# Minibinder design against a putative exported protein from Cupriavidus

The target was a putative exported protein from Cupriavidus, possibly just one domain of it. Its site was a stretch of β-strands and adjoining loops near the C-terminal end of the sequence, and the binder was a 67-residue miniprotein. Nothing was measured in a lab: the structures were predicted, and every outcome was a computed judgement of the interface.

Target sequence: MTAGTLPRTEAVKSMQMLGRFFLCFVTALKCQYSSAHEKREFNPIPMASAMVMTNNQMLEFNTAGFGKTNHHVVPLEIITNTSTHIKVGDYNFDGALDFCISYVDEGKRTYTINRIFIFSKSTMTFEEIFPNCGDEFINLKVDVARRRLISTYSLGNVAMRCSTKPRVKS

Starting binder: NFYDNMTDEQREVLLDILRQAVKDKKKVRLSVDDEGWLNILMKDLDDDSPIDDEDAEGIPSIKLTNQ

Modelled complex:
């Protein structure tokens, strides 16, 4: 099996062993190669597990625990060339681990967009939260001492700052 | 005073916030912090308790131009 660009295309046509094995192998390689920028595994609470995967097109997260499993796919549609990152932390200050995805918006001003997903014990999955003012968590800072999420936004040419007290989900 | 040094657009944003506070029967405290943010705290007019950090919940701060 040759690995060249043009021979690869021709090899698939003529050598399509057309067996399920080759199709599965190519599909698995394509998915592994193109579908995830970052992956994190963690325990939101001691007896539950979570796996979070993201790229510029989608966010996928799975949870398992207490006899429940959940799977979610969220479209992101990030059109910039920036990488999407996953941070694990306690974003609503309730002792359970949550996650935040972030990416840089490379406009005339560079700023970081953050999307925050809070673990809910009652649903055994994550729910996105939003700032109390503005539309997005821009340039997020976590103020642990005051238990607040600090973000910015613009109202016309006026720079604004928003302080959000996230709800505790039990 | 900080108001005299604000741009017209910053003043318009502040005045819109204050007009809404009057409609909602809120008392307001303004302060400027060391980072140059104008912070806005609100409490119901009939609430005699001291204004604290919870009174800033959900109320944006305004970056002052010359801080």
């Amino acid at each position: 099996m040759t690995a060249g660009t043009l021979p690869r295309t021709e090899a698939v046509k003529s050598m399509q062993m057309l067996g399920r094995f080759f199709l599965c192998f190519v599909t698995a390689l394509k998915c592994q190669y193109s579908s995830a920028h970052e992956k994190r595994e963690f325990n939101p609470i001691p007896m539950a597990s979570a796996m979070v995967m993201t790229n510029n097109q989608m966010l996928e997260f799975n949870t398992a625990g207490f006899g429940k499993t959940n799977h979610h796919v969220v479209p992101l549609e990030i059109i910039t060339n920036t990488s999407t990152h996953i941070k694990v932390g306690d974003y609503n200050f309730d002792g359970a681990l949550d996650f935040c995805i972030s990416y840089v918006d490379e406009g005339k001003r560079t700023y970081t967009i953050n999307r925050i997903f809070i673990f809910s014990k009652s649903t055994m999955t994550f729910e996105e939260i939003f700032p109390n003012c503005g539309d997005e968590f821009i340039n997020l800072k976590v103020d642990v001492a005051r238990r607040r999420l600090i973000s910015t936004y613009s109202l016309g040419n006026v720079a604004m700052r928003c302080s959000t007290k996230p709800r505790v989900k039990s | 005073n900080f108001y005299d040094n604000m741009t017209d657009e910053q003043r318009e944003v502040l005045l819109d916030i204050l007009r809404q506070a009057v409609k909602d029967k809120k008392k307001v405290r303004l302060s400027v912090d060391d980072e140059g943010w104008l912070n806005i705290l609100m409490k119901d007019l009939d609430d005699d308790s001291p204004i604290d950090d919870e009174d800033a919940e959900g109320i944006p701060s305004i970056k002052l131009t010359n801080q």

In the starting model, the binder's strand 3 paired with the target strand at A159 and R161, while its helix 1 lay against target L155, N157, V158 and M160. Binder D33, E35, W37 and N39 gathered around target R161, and an acidic binder loop faced target R146, R148 and K165. Each mutant was built on the running best and compared with it.

## Helix 1 and the strands

E9M, in the binder's helix 1, came out behind in the prediction. The glutamate had hydrogen-bonded to target N157, including its backbone, and rested against N157 and V158. Methionine kept the nonpolar contact and extended it to target G156, but made no hydrogen bonds. The extra packing apparently did not make up for them in this design.

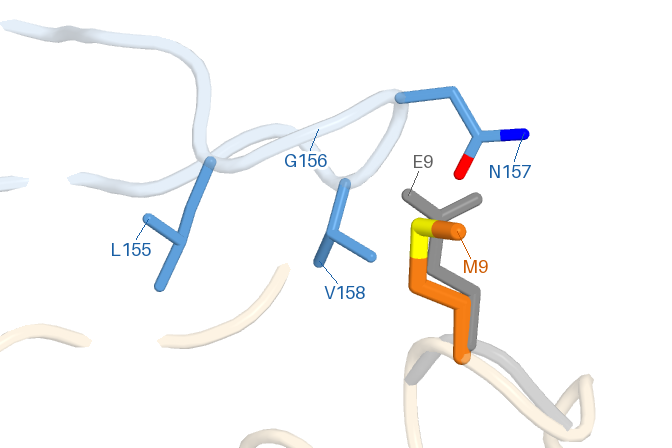
E9M beside target L155, G156, N157 and V158, with the old side chain in gray, the new one in orange and the target's residues in blue. The close-ups each come from a single predicted structure, whose polar contacts are dashed; the discussion ignores those that don't recur across predictions.

G58D, in strand 3, also came out behind. Glycine had only grazed the target, whereas aspartate hydrogen-bonded to target N132 and the K165 backbone, formed a salt bridge with R148 and lay against S163 and T164. Binder E54 lost its own bridge to target R148, so the aspartate may partly have replaced an existing interaction. Glycine also permits backbone shapes that other residues resist, but the contacts alone did not explain the setback.

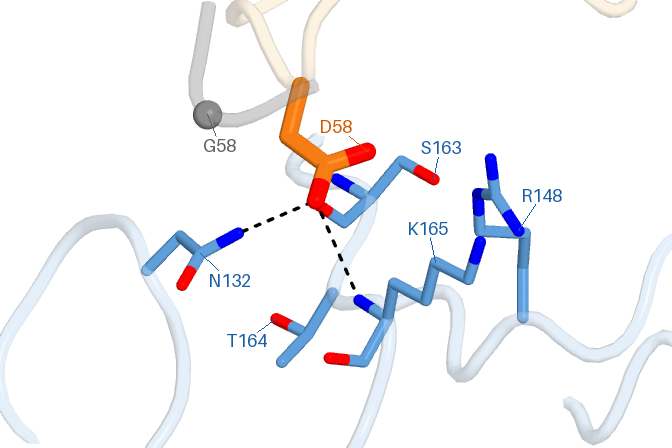
G58D with target N132, R148, S163, T164 and K165.

The prediction put M42Q, in strand 2, ahead, and it became the running best. Neither methionine nor glutamine kept in contact with the target, so the effect was presumably indirect. The acidic loop settled differently: the backbones of binder D53 and A56 now hydrogen-bonded to target R148, and that of E54 to target K165. The E54 salt bridge to R148 disappeared, as did the packing of binder W37 against target A159 and binder E57 against target K165.

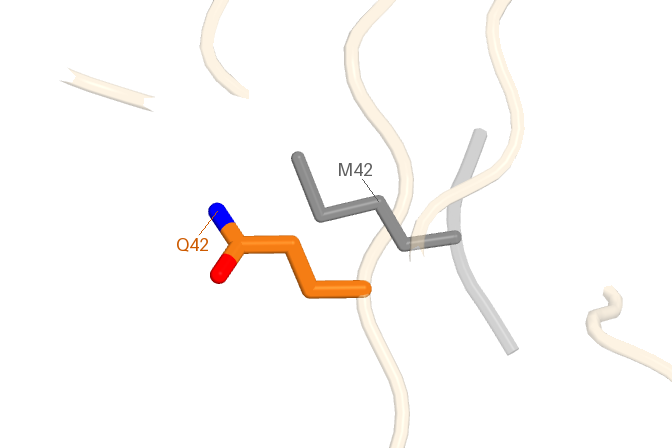
M42Q, with no target residue close enough to be drawn.

## Around target R161 and M160

The double mutant D33R and I62F came out far behind. In strand 1, binder D33 had formed a salt bridge with target R161, and in strand 3, I62 had rested on target M160. The mutant could not be placed on the target with confidence, so its contacts could not be read. Arginine facing arginine could repel, and phenylalanine might have been too bulky, but neither mutation was tested alone.

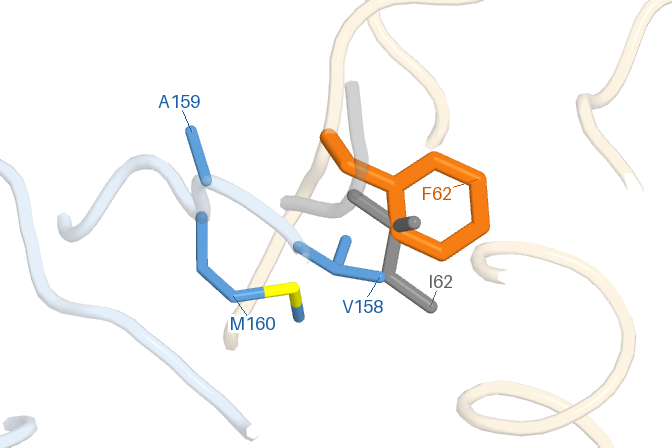
I62F near target V158, A159 and M160.

D33L together with E35Y, in the adjoining loop, likewise fell far behind in the prediction. Both acids had been salt-bridged to target R161, and neither leucine nor tyrosine held a lasting contact with the target. Binder D34 picked up a bridge to R161 without rescuing the design. This suggested that R161 favored acidic partners on this side, though the separate contributions of the two positions remained unknown.

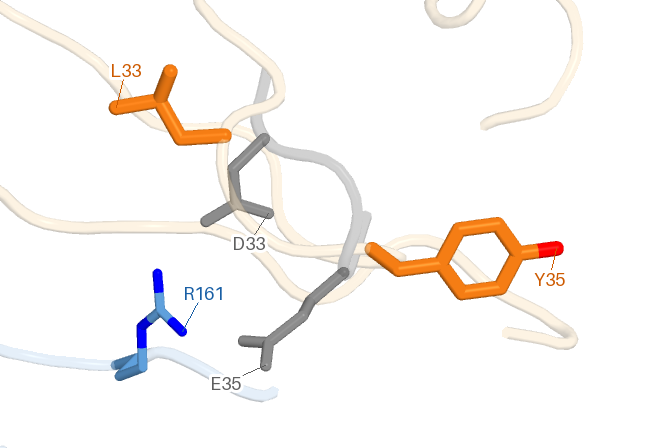
D33L and E35Y with target R161.

P60Q, in strand 3, came out level with the running best and was not kept. Glutamine preserved the proline's contact with target C133 and added a hydrogen bond to Y153. Meanwhile, binder W37 lost contact with target M160, and binder K63 lost its backbone pairing with target A159. The gain and the losses may have cancelled.

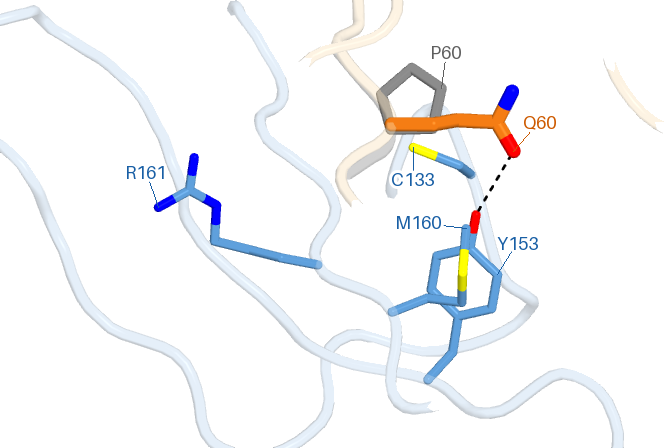
P60Q with target C133, Y153, M160 and R161.

## The acidic loop and its neighboring strands

E54D made no real difference to the prediction, and the running best stood. Both glutamate and aspartate hydrogen-bonded to target K165 through their backbone. Shortening the side chain preserved that bond and the negative charge, which probably explained the tolerance.

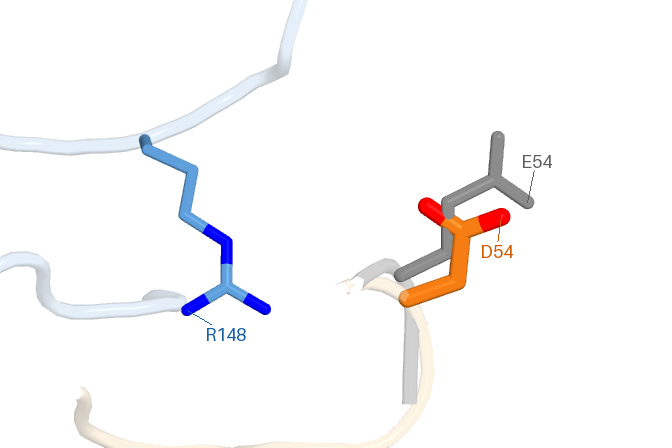
E54D near target R148.

With E57A, the design came out far behind. This loop glutamate had formed a salt bridge with target R167, while its backbone bonded to target N132 and the K165 backbone. Alanine merely rested against K165. The backbone bonds from binder D53, E54 and A56 also vanished, and a new pairing between binder G58 and target S163 did not compensate. E57 appeared to anchor the loop as a whole.

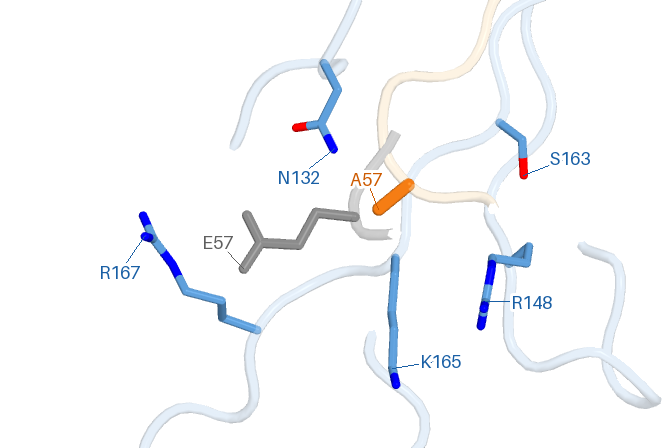
E57A with target N132, R148, S163, K165 and R167.

S61E, in strand 3, landed far behind in the prediction. Like serine, glutamate paired with the backbone of target R161 and lay against that residue, and it added a salt bridge to it. However, binder N39 lost its hydrogen bond to R161. The arginine already had acidic partners, and a longer side chain may have drawn it out of a favorable arrangement. A new salt bridge did not guarantee a better interface.

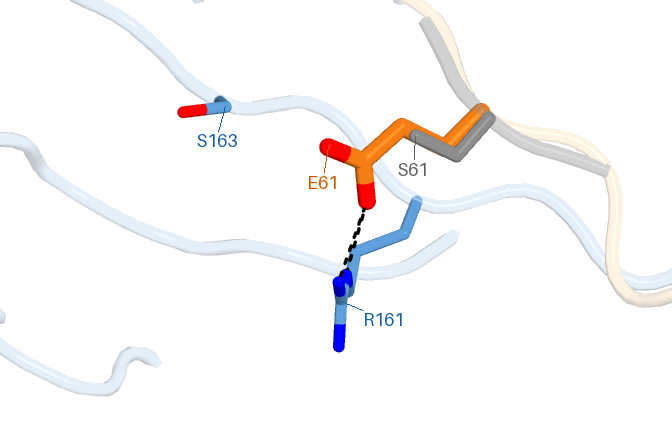
S61E with target R161 and S163.

The loop mutation A56Y came out behind. Alanine's backbone had hydrogen-bonded to target R148, but tyrosine only brushed that residue. Binder D53 and E54 also lost their backbone bonds to target R148 and K165. The large ring probably kept the loop from lying close enough to offer its backbone to these basic side chains.

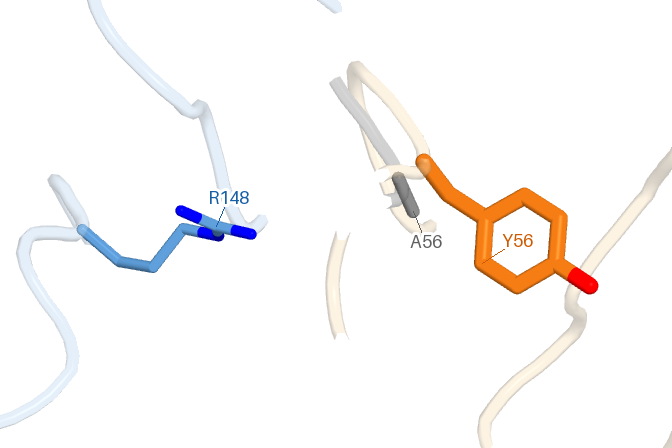
A56Y beside target R148.

L41I, in strand 2, put the design far behind in the prediction. Neither isomer made lasting contact with the target, yet the loop shifted. The backbone bonds from binder E54, A56 and E57 to target K165, R148 and N132, respectively, were lost. In their place, binder E54 bridged to target R148, E57 rested on target K165, and G58 paired with target S163. Altered packing within the binder may have moved the loop, though the contacts did not show how.

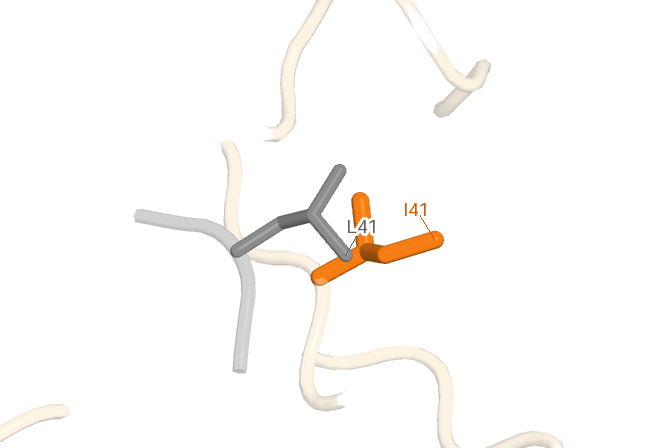
L41I, with no target residue within drawing range.

E57R combined with S61E came out far behind. Arginine at binder position 57 still hydrogen-bonded to the target K165 backbone, but it set a positive charge against target R167 where a salt bridge had been. E61 again bridged to target R161, while binder N39 lost its bond to R161 and binder K63 its pairing with target A159. Charge repulsion was a plausible burden, but S61E alone had already caused a large drop, so the share due to E57R was unclear.

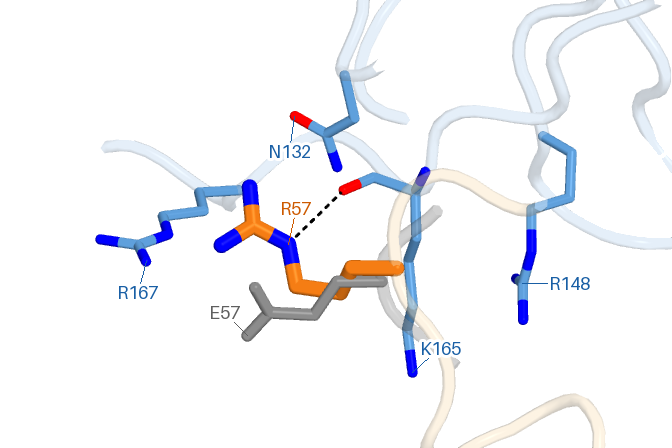
E57R with target N132, R148, K165 and R167.

D53E came out ahead in the prediction and joined M42Q in the running best. Before and after, this loop residue hydrogen-bonded to target R148 through its backbone. Glutamate carries the same charge with a longer reach, which might suit such a basic surface, but no new contact accounted for the gain.

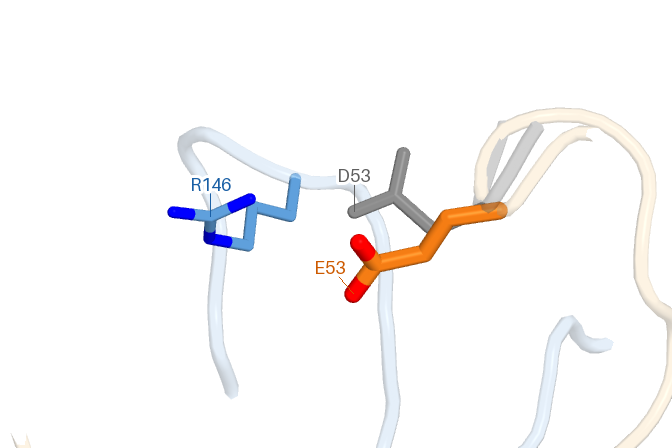
D53E near target R146.

## Strand 3, the helix and the loop

The mutant carrying L41T and P60Q came out ahead, and both mutations were carried forward. Threonine, like leucine, had no lasting target contact, while Q60 again touched target C133 and hydrogen-bonded to Y153. Binder D55 gained a salt bridge to target K165, although binder E53, E54 and E57 lost backbone bonds to target R148, K165 and N132, respectively. P60Q had been neutral in an earlier background and L41T was never tested alone, so the gain belonged to the pair. Since threonine and isoleucine are both β-branched, branching alone was unlikely to explain the L41I result.

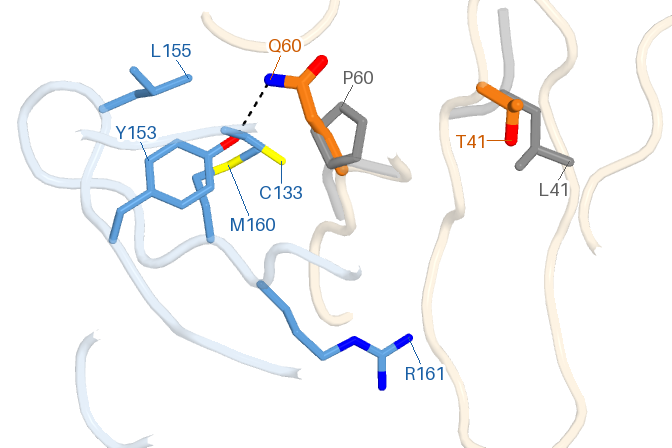
L41T and P60Q with target C133, Y153, L155, M160 and R161.

I59T with Q60F, both in strand 3, came out far behind in the prediction. Threonine kept the isoleucine's backbone pairing with target S163. Phenylalanine still touched target C133 but could not make the hydrogen bond to Y153. In the loop, binder D55 and E57 lost their bonds to target K165, and A56 lost its bond to target R148. Binder E9 regained contacts with target N157 and V158, which did not offset the damage. Either the bulky ring or the loss of isoleucine's nonpolar side chain could have unsettled the strand and loop.

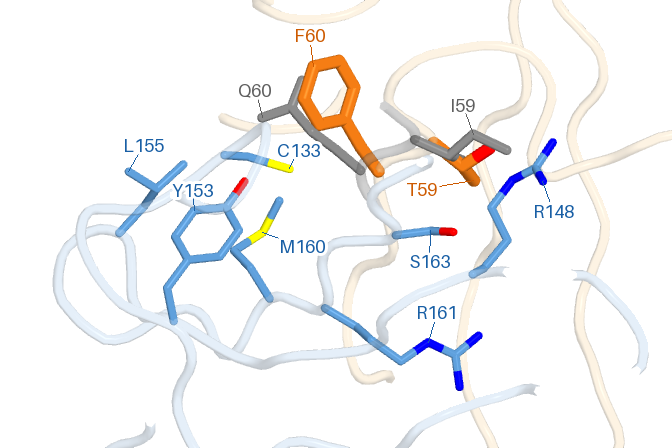
I59T and Q60F with target C133, R148, Y153, M160 and S163.

E9W with E53D finished about even with the running best and was not adopted. By this stage, binder E9 only skimmed target N157 and V158, so it had little to lose, and tryptophan lay against N157. Aspartate at binder position 53 restored the backbone bond to target R148, which E53 now scarcely reached. Both positions may have become tolerant, or their effects may have offset each other.

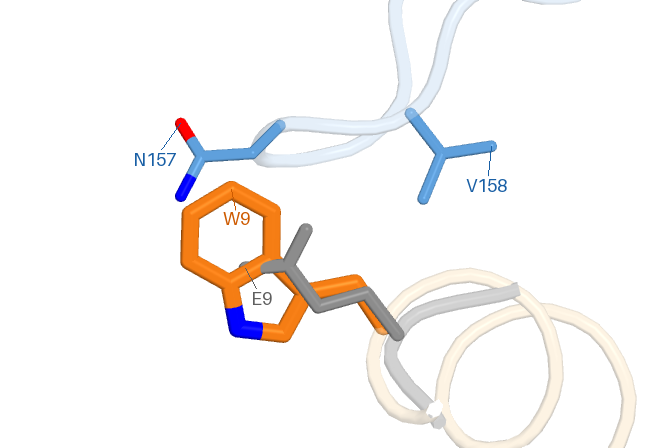
E9W beside target N157 and V158.

D55Y paired with A56W dropped far behind in the prediction. Tyrosine gave up the D55 salt bridge to target K165 and found no stable contact, while tryptophan lost the A56 backbone bond to target R148 and only grazed it. Binder E57 also lost its pairing with target K165, and S61 a hydrogen bond to target R161, although E9 again engaged target N157 and V158. The result agreed with A56Y in suggesting that aromatic bulk suited this loop poorly, but it did not separate the two mutations.

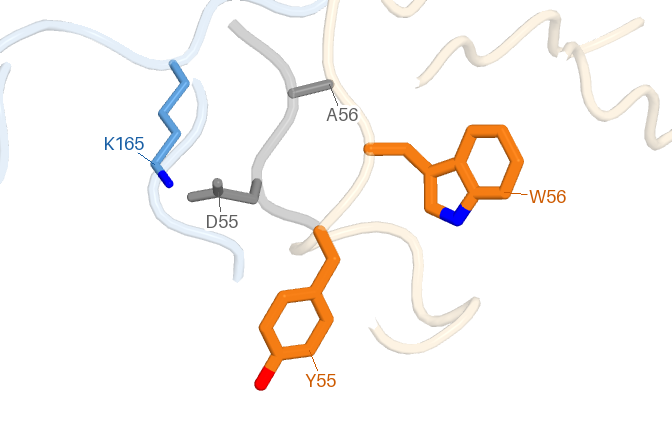
D55Y and A56W near target K165.

## The overall design and what the target favors

The best design carried L41T, M42Q, D53E and P60Q. It came out far ahead of the start in the prediction, with a confidently modelled interface, although whether it really binds remained unknown.

Final binder: NFYDNMTDEQREVLLDILRQAVKDKKKVRLSVDDEGWLNITQKDLDDDSPIDEEDAEGIQSIKLTNQ

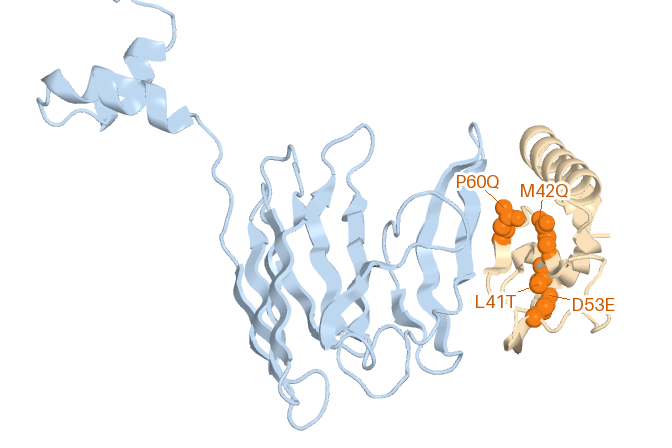
The final complex, with the target in pale blue, the binder in pale orange and the side chains that differ from the start as orange spheres.

The predictions favored a binder strand paired along the target's strand, with the backbones of binder I59 and S61 meeting target S163 and R161. Target R161 was best served by an acid at binder position 33, a hydrogen-bonding N39, an aromatic W37 and a small serine at 61. Binder Q60 suited target C133 and Y153, at least alongside T41. Binder V13 and I62 supplied nonpolar contact with target M160, and V13 and Q10 covered the neighboring patch at target L155 and V158, though none of these three was varied alone.

Against target R148, K165 and R167, the predictions favored an acidic loop with little bulk, built on binder D55, A56 and especially E57, and followed by G58. Binder positions 41 and 42 deserved attention despite lying off the interface, and the best design had polar residues at both. The changes to avoid, on these predictions, were removing the acids facing target R161 or R167, adding acids at binder positions 58 or 61, placing aromatic rings at 56, and putting isoleucine at 41.